Engineer: The starting design is an antibody Fv against a CBM20 domain-containing protein from Opitutae. How does it sit?

Target sequence: MKKTTKTTKSKALTPANKTKKAAAAPASKPRKTTPAVKKTTPAPVVTKITAQIDVGFGNTLYLRGEAPGLNWEHGVPMDCVADDQWTFTLPESVGPVIFKFLLNDEVWCAGDDFTLAPGSSGTFKPEF

Starting design: VH: QVQLVQSGAEVKKPGASVKVSCKASGYTFSGHHVNWVRQAPGQGLEWMGWITALWGKTNYAQKVQGRVTMTADTSTSTAYMDLRSLRSDDTAVYYCARAEEDRDSRWLDVWGQGTTVTVSS VL: DIVMTQTPLSLSVTPGQPASISCKSSQSLLSNNGDNQLYWYLQKPGQPPQLLIYKASNRASGVPDRFSGSGSGTDFTLKISRVEAEDVGIYYCMQDVNKRATFGQGTKVEIK

The two are predicted to dock like this:
């Protein structure tokens, strides 16, 4: 296993796969010091990977990598949400998320590994 | 089982163009890269470029940039290399080759039989 | 482009004797993942090239174990422990850094 470098600058989204993030957040103004503290656990920090690419009918985009739910030996299929849009949501990760895209778990995308900071989400346009 | 079969020999005059075909079988052609490599008589191998079959993305060697066009037809599993403005030093055997790859590496594991192109006045 | 320099350019070998071919690159072929992006091909007379070694030291399927590759970074070696008549041909090293391949000049191996 090899470490890849740097992260793409992605902003975190608050996916809600694991727990609900409930209304506790404070209001508008400087405020106030007592946001209503609900006895909820903080929403889990998740990573959503989105790929914008049309891989053609009958093909599936896969991920391999270093993150919860990913590995370098076998690809995990992404969810096709539009003709040119694929998504995958990862559980909370302690370390950086490192990954590459594959066509049909057979053909690797070009370039270096992609990276995301824990809790960050990102949209990518992989090339093959 | 994987096989690349190229078109037959060509004789051309300087200034003409040539288009060599490479028909693939035994693997999923779309999404793979096809490389072109040539070899002048008595000389070594010279990489010319590659094409990604599905999207038509290409990468050409500097020496042929501007004179070469590589294309692919996924419905026939055939790659093409078109070399224009031919000169006598373009006389060579032209090979296509499939790239095999892993995470960070790409190598040419299956080669076509070669197509001899002779450019002479 | 990365320059690949092979030495020697020609070898004449008695059958059964070893052969060694050097390939040096103008810059490191070591990937971020620790793979050496260096490959060896054999072109037998009248044939297209065929893959012998990938990623510096891995034998391709069907390649006899008398062929071995070694080296890292910029310096690589192909060894044939006992040259046989069927090993005659021209040996090329190749690199694929940035997916822009270049070949060495070739080393012709013949039987004397």
């Amino acid at each position: 296993m090899k470490k890849t470098t740097k992260t793409t600058k992605s902003k975190a989204l608050t996916p809600a796969n694991k727990t609900k993030k409930a209304a506790a957040a404070p209001a508008s103004k400087p405020r106030k010091t007592t946001p209503a503290v609900k006895k909820t656990t903080p929403a889990p920090v998740v990573t959503k990977i989105t790929a914008q690419i049309d891989v053609g009918f009958g093909n599936t985009l896969y991920l391999r990598g270093e993150a919860p739910g990913l590995n370098w030996e076998h690809g995990v299929p992404m969810d096709c949400v539009a003709d040119d849009q694929w998504t995958f949501t990862l559980p909370e990760s302690v370390g950086p998320v490192i990954f590459k895209f594959l066509l049909n778990d057979e053909v690797w995308c070009a370039g270096d590994d992609f990276t995301l900071a824990p809790g960050s989400s990102g949209t990518f346009k992989p090339e093959f | 089982q994987v096989q690349l079969v190229q078109s037959g020999a060509e004789v051309k005059k300087p200034g003409a163009s040539v288009k060599v075909s490479c028909k693939a079988s035994g693997y999923t052609f779309s999404g793979h890269h096809v490389n072109w490599v040539r070899q002048a008589p008595g000389q070594g191998l010279e990489w010319m470029g590659w094409i990604t079959a599905l999207w038509g993305k290409t990468n050409y060697a500097q020496k042929v940039q501007g004179r070469v066009t590589m294309t692919a037809d996924t419905s026939t599993s055939t790659a093409y290399m078109d070399l224009r403005s031919l000169r006598s030093d373009d006389t060579a055997v032209y090979y296509c080759a499939r790239a095999e790859e892993d995470r960070d590496s790409r190598w040419l594991d299956v080669w076509g039989q070669g197509t001899t192109v002779t450019v002479s006045s | 482009d990365i320059v690949m320099t092979q030495t020697p350019l020609s070898l004449s070998v008695t059958p059964g004797q070893p052969a060694s071919i050097s390939c040096k690159s103008s810059q490191s072929l070591l990937s971020n993942n620790g793979d050496n992006q260096l490959y060896w091909y054999l072109q037998k007379p009248g044939q297209p090239p065929q893959l012998l070694i990938y990623k510096a030291s891995n034998r391709a399927s069907g390649v006899p174990d008398r062929f071995s590759g070694s080296g890292s970074g910029t310096d690589f070696t192909l060894k044939i422990s006992r040259v046989e008549a069927e090993d005659v041909g021209i040996y090329y090293c190749m690199q694929d850094v940035n997916k822009r391949a270049t070949f060495g000049q070739g080393t012709k191996v013949e039987i004397k």

Analyst: Every structure and outcome here is computed, and none is measured. Numbering is sequential along each chain. In heavy-chain CDR-H2, T52 rests against target F128 and hydrogen-bonds to its backbone, L54 meets target V55, W55 covers target I53, V55 and F128, and K57 forms a salt bridge with target E127. Heavy-chain H32 touches target V107. In CDR-H3, R103 lies against target W72 and W108, bonds through its backbone to target K100, and pairs with target D113.

Engineer: What happens with heavy-chain H32L and light-chain N32Y?

Analyst: The mutant is predicted to be neutral, so the parent sequence stays. Leucine meets target V107 as histidine did, and the CDR-L1 tyrosine leans on target D112, which asparagine only grazed. The binder moves and heavy-chain T28 bonds to target E106, without net benefit.

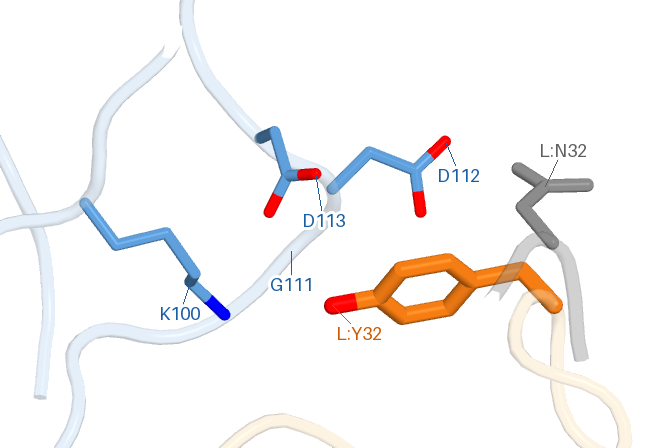
Light-chain N32Y near target K100, G111, D112 and D113, with the old side chain gray, the new one orange and target residues blue. These views use one predicted model apiece and draw its polar contacts as dashes; the text goes by what most predictions agree on, which may be fewer bonds.

Engineer: And heavy-chain T52L with light-chain K99N?

Analyst: The calculation strongly favors this pair, which becomes the parent sequence. Leucine gives up threonine's contacts with target F128 for a nonpolar contact with V107. In CDR-L3, where lysine had no lasting partner, asparagine meets target A110 and bonds to the F128 backbone.

The binder resettles, losing the salt bridge to target E127. Heavy-chain W50 now reaches target F128, while heavy-chain L54 and R106 gain hydrogen bonds to target N59 and W108, respectively. This broader fit may explain the gain, but neither edit can be credited alone.

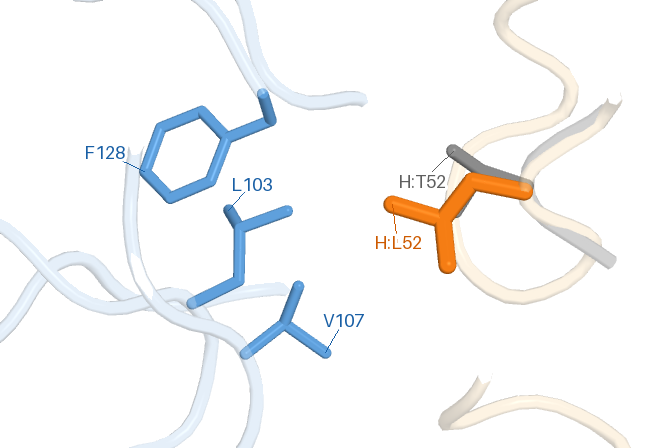
Heavy-chain T52L with target L103, V107 and F128, the old binder overlaid on the new pose.

Engineer: How about heavy-chain H33M and E101F?

Analyst: They are strongly disfavored by the calculation. Methionine, like histidine, only skims target V107 and F128. In CDR-H3, phenylalanine keeps glutamate's contacts with target V107 and W108 and adds E106, but cannot hydrogen-bond to the W108 backbone. Heavy-chain L54 also slips from target N59 toward N104. The bulky ring may disturb the fit, though methionine could share the blame.

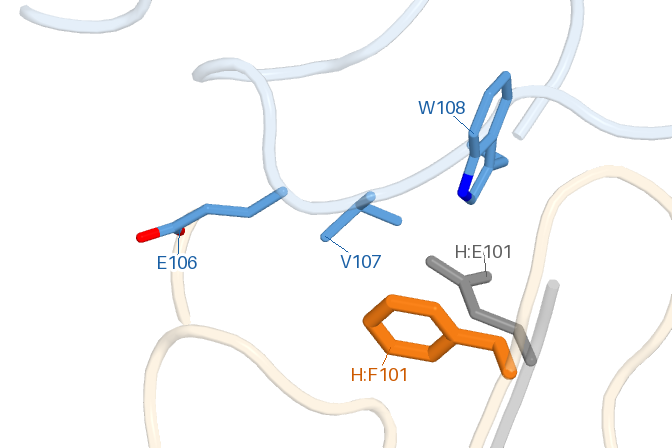
Heavy-chain E101F beside target E106, V107 and W108.

Engineer: What about heavy-chain W55I with light-chain S31N?

Analyst: The prediction is essentially unchanged, and neither edit is kept. Tryptophan spanned target I53, D54, V55 and F128 and bonded to the D54 backbone, whereas isoleucine sits against target V55 and L103. Light-chain position 31 stays at the fringe of target D112, but its neighbor N32 trades its hold on target D113 for another bond to D112.

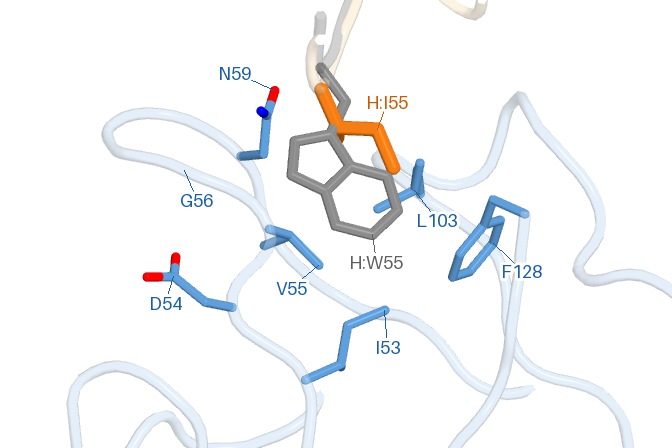
Heavy-chain W55I among target I53, D54, V55, G56, N59, L103 and F128.

Engineer: How does light-chain N32D fare?

Analyst: It is predicted to be deleterious. Aspartate keeps the backbone bond to target D112 but loses asparagine's packing and hydrogen bond with target D113. It also brings a negative charge close to D112, so repulsion from this acidic loop is a likely cause.

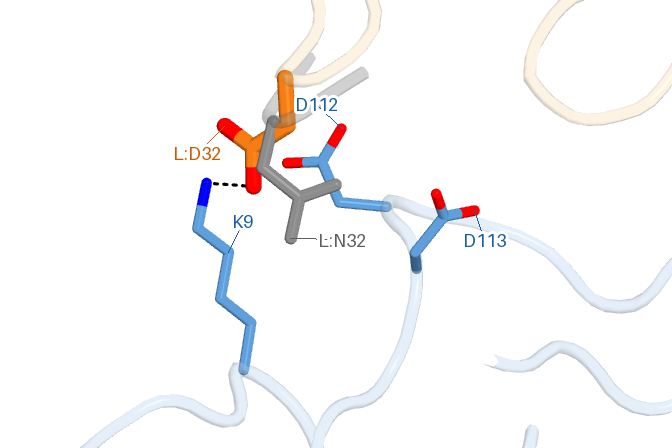
Light-chain N32D with target K9, D112 and D113.

Engineer: And heavy-chain W55I alone?

Analyst: This edit is favored by the calculation and joins the parent sequence. Isoleucine again exchanges tryptophan's wider contacts for target V55 and L103. As the binder adjusts, heavy-chain L52 reaches target F128 and heavy-chain R106 reaches target A110. A compact aliphatic group seems to suit this nonpolar patch, and light-chain S31N apparently cancelled the benefit earlier.

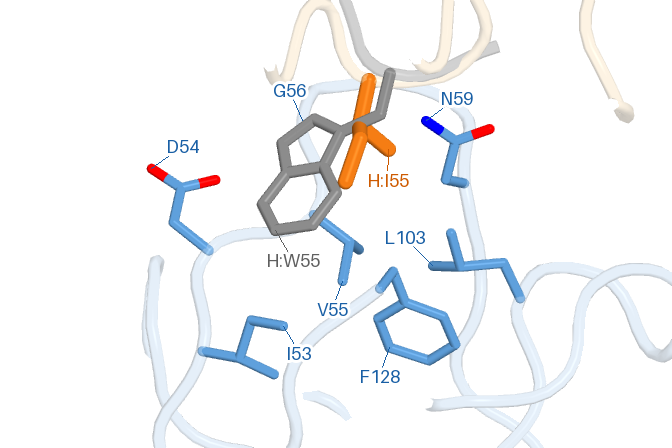
Heavy-chain W55I with target I53, D54, V55, G56, N59, L103 and F128.

Engineer: What does heavy-chain E101S do?

Analyst: It comes out neutral in the prediction and is not adopted. Serine only brushes target W108, giving up the packing on V107 and W108 and the backbone bond. The contacts do not explain this tolerance, but it suggests that losing that bond was not the main problem in the phenylalanine mutant.

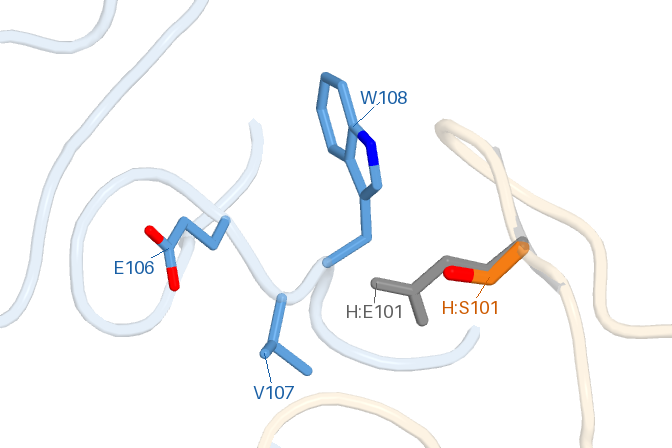
Heavy-chain E101S beside target E106, V107 and W108.

Engineer: And heavy-chain L54T?

Analyst: The calculation disfavors it. Leucine lay against target N59 and L103, its backbone bonded to N59, while threonine retains only L103. Heavy-chain R106 also lets go of target W108 and A110. The shorter, more polar side chain may seat CDR-H2 less well.

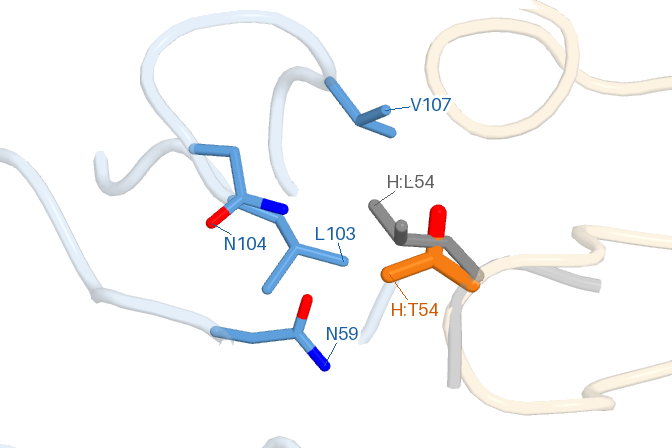
Heavy-chain L54T near target N59, L103, N104 and V107.

Engineer: What of heavy-chain G31F with D102Q?

Analyst: They are neither favored nor disfavored, so the parent sequence stands. In CDR-H1, phenylalanine covers target E106 and V107, where glycine hardly reached V107. Heavy-chain position 102 remains marginal to target W108. Light-chain N32 loses target D113, which may offset the added packing.

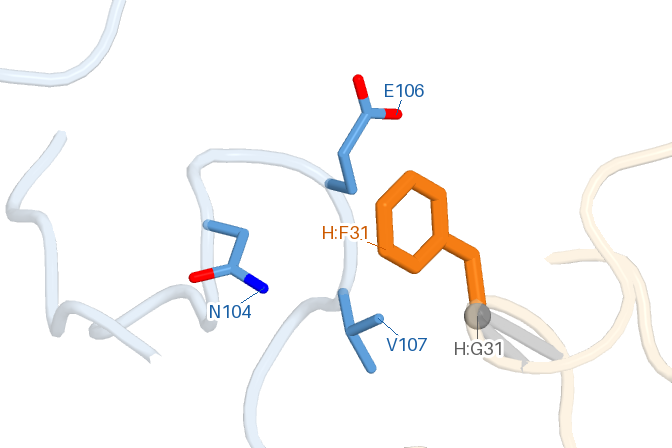
Heavy-chain G31F near target N104, E106 and V107.

Engineer: How do heavy-chain D102K and R106K fare together?

Analyst: This mutant is predicted to be strongly deleterious. Lysine at 106 keeps arginine's bond to the target W108 backbone but loses target A110. Lysine at 102, like aspartate, scarcely meets W108. Contacts between heavy-chain E101 and target W108, and between light-chain N32 and target D113, also recede. The charge reversal might unsettle CDR-H3.

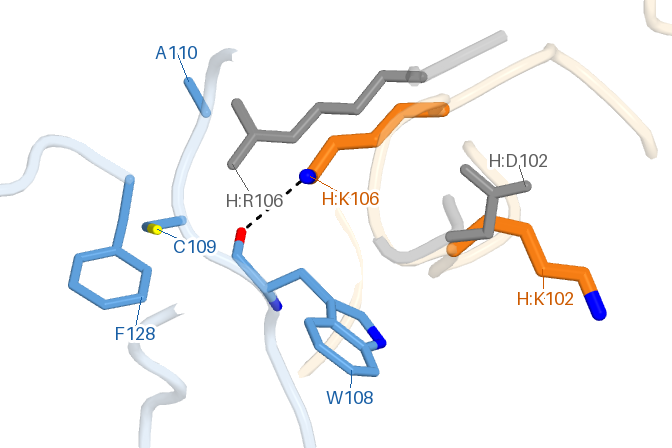
Heavy-chain R106K and D102K with target W108, C109, A110 and F128.

Engineer: And heavy-chain R106K by itself?

Analyst: It is disfavored by the calculation, though less than the pair. Here lysine loses both the bond to target W108 and the contact with A110. Since the charge is conserved, arginine's reach and flat guanidinium group probably matter. The comparison suggests that D102K added its own penalty.

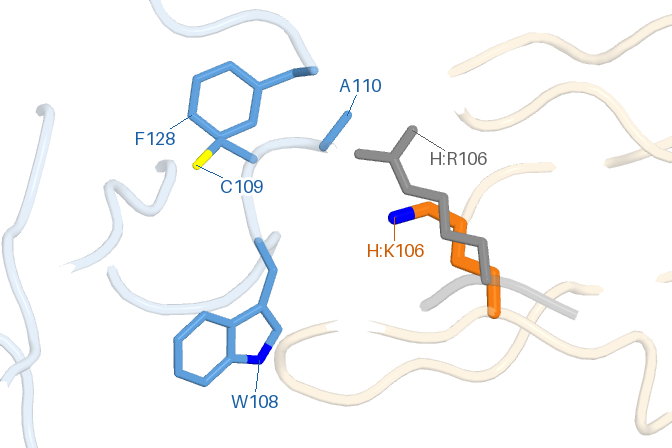
Heavy-chain R106K with target W108, C109, A110 and F128.

Engineer: What about heavy-chain I55S with light-chain N99F?

Analyst: A large deleterious effect is predicted. Serine leaves target V55 and L103 and bonds to the F128 backbone instead. Phenylalanine finds no stable partner, forfeiting asparagine's contacts with target A110 and F128. The binder moves, and heavy-chain R106 loses its hold. Either edit could be responsible.

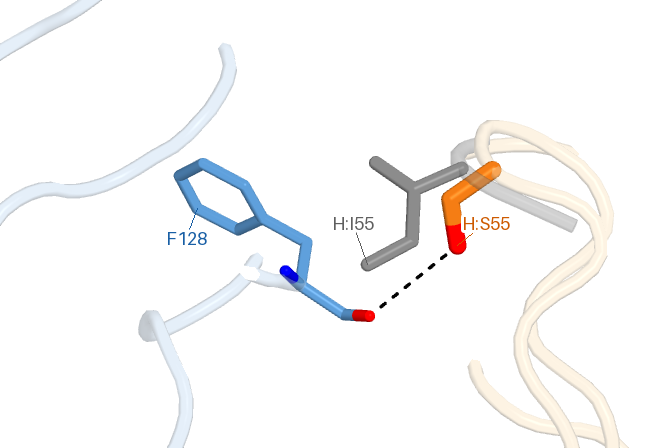
Heavy-chain I55S with target F128, the old binder overlaid on the new pose.

Engineer: And heavy-chain G31T with D104N?

Analyst: The pair is predicted to be beneficial and enters the parent sequence. Threonine rests against target E106 and V107, where glycine offered little. Asparagine stays at the edge of target K100 and G111 and now grazes D113. Removing a negative charge near that aspartate may help, as may the new packing, but their effects are not separated.

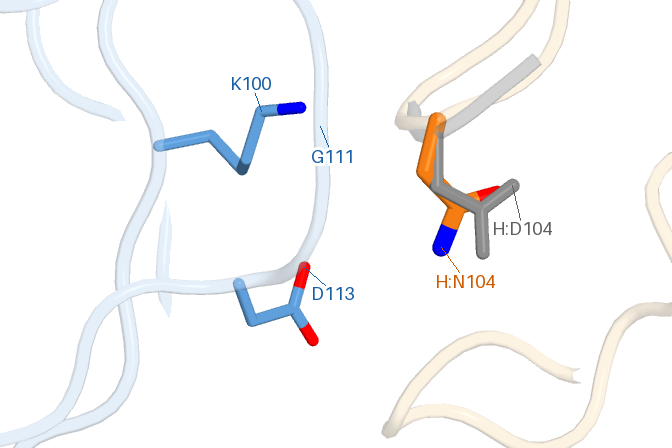
Heavy-chain D104N near target K100, G111 and D113.

Engineer: What happens with heavy-chain T31L and E101A?

Analyst: The calculation finds little difference, and the parent sequence stays. Leucine meets target E106 and V107 just as threonine did. Alanine loses glutamate's contacts with target V107 and W108, again suggesting that they are dispensable.

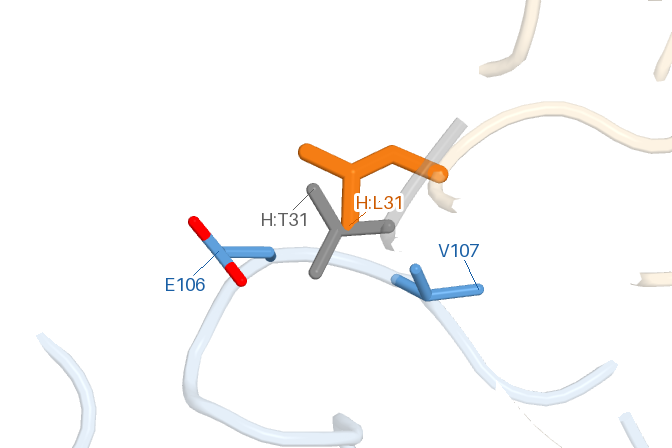
Heavy-chain T31L beside target E106 and V107.

Engineer: And heavy-chain A99G with N104S?

Analyst: This mutant is predicted to be neutral and is not kept. Neither alanine nor glycine engages the target. Serine only skims target G111, whereas asparagine also brushed K100 and D113, so little is lost.

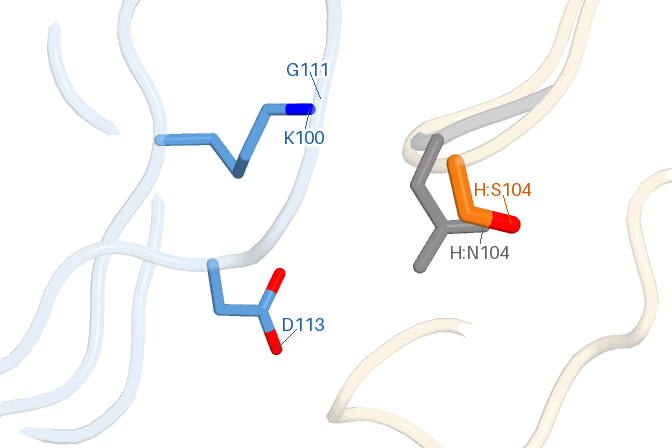
Heavy-chain N104S near target K100, G111 and D113.

Engineer: Which design ranks best overall?

Analyst: The one carrying heavy-chain G31T, T52L, W55I and D104N with light-chain K99N. The calculation strongly favors it over the start, and its interface is confidently predicted.

Final design: VH: QVQLVQSGAEVKKPGASVKVSCKASGYTFSTHHVNWVRQAPGQGLEWMGWILALIGKTNYAQKVQGRVTMTADTSTSTAYMDLRSLRSDDTAVYYCARAEEDRNSRWLDVWGQGTTVTVSS VL: DIVMTQTPLSLSVTPGQPASISCKSSQSLLSNNGDNQLYWYLQKPGQPPQLLIYKASNRASGVPDRFSGSGSGTDFTLKISRVEAEDVGIYYCMQDVNNRATFGQGTKVEIK

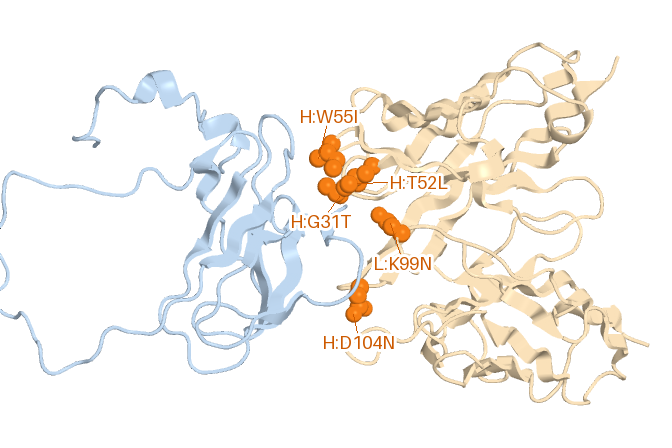
The whole final complex, with the target pale blue, the binder pale orange and side chains that differ from the start as orange spheres.

Engineer: What does this target want from a binder?

Analyst: The predictions favor aliphatic side chains at heavy-chain 52, 54 and 55, against target V107, N59 and L103. They prefer arginine at heavy-chain 106, bonded to the target W108 backbone. Heavy-chain R103 spans target W72, K100, W108 and D113, though no mutant tests it. On the light chain, neutral amides fit at 32, beside target D112 and D113, and at 99, beside target A110 and F128. Threonine at heavy-chain 31 with an uncharged residue at 104 is favored jointly, and heavy-chain 101 tolerates small side chains.

The predictions argue against aspartate at light-chain 32, threonine at heavy-chain 54 and lysine at heavy-chain 106, especially alongside D102K. They also strongly disfavor heavy-chain H33M with E101F, and heavy-chain I55S with light-chain N99F, although those edits are judged only as pairs.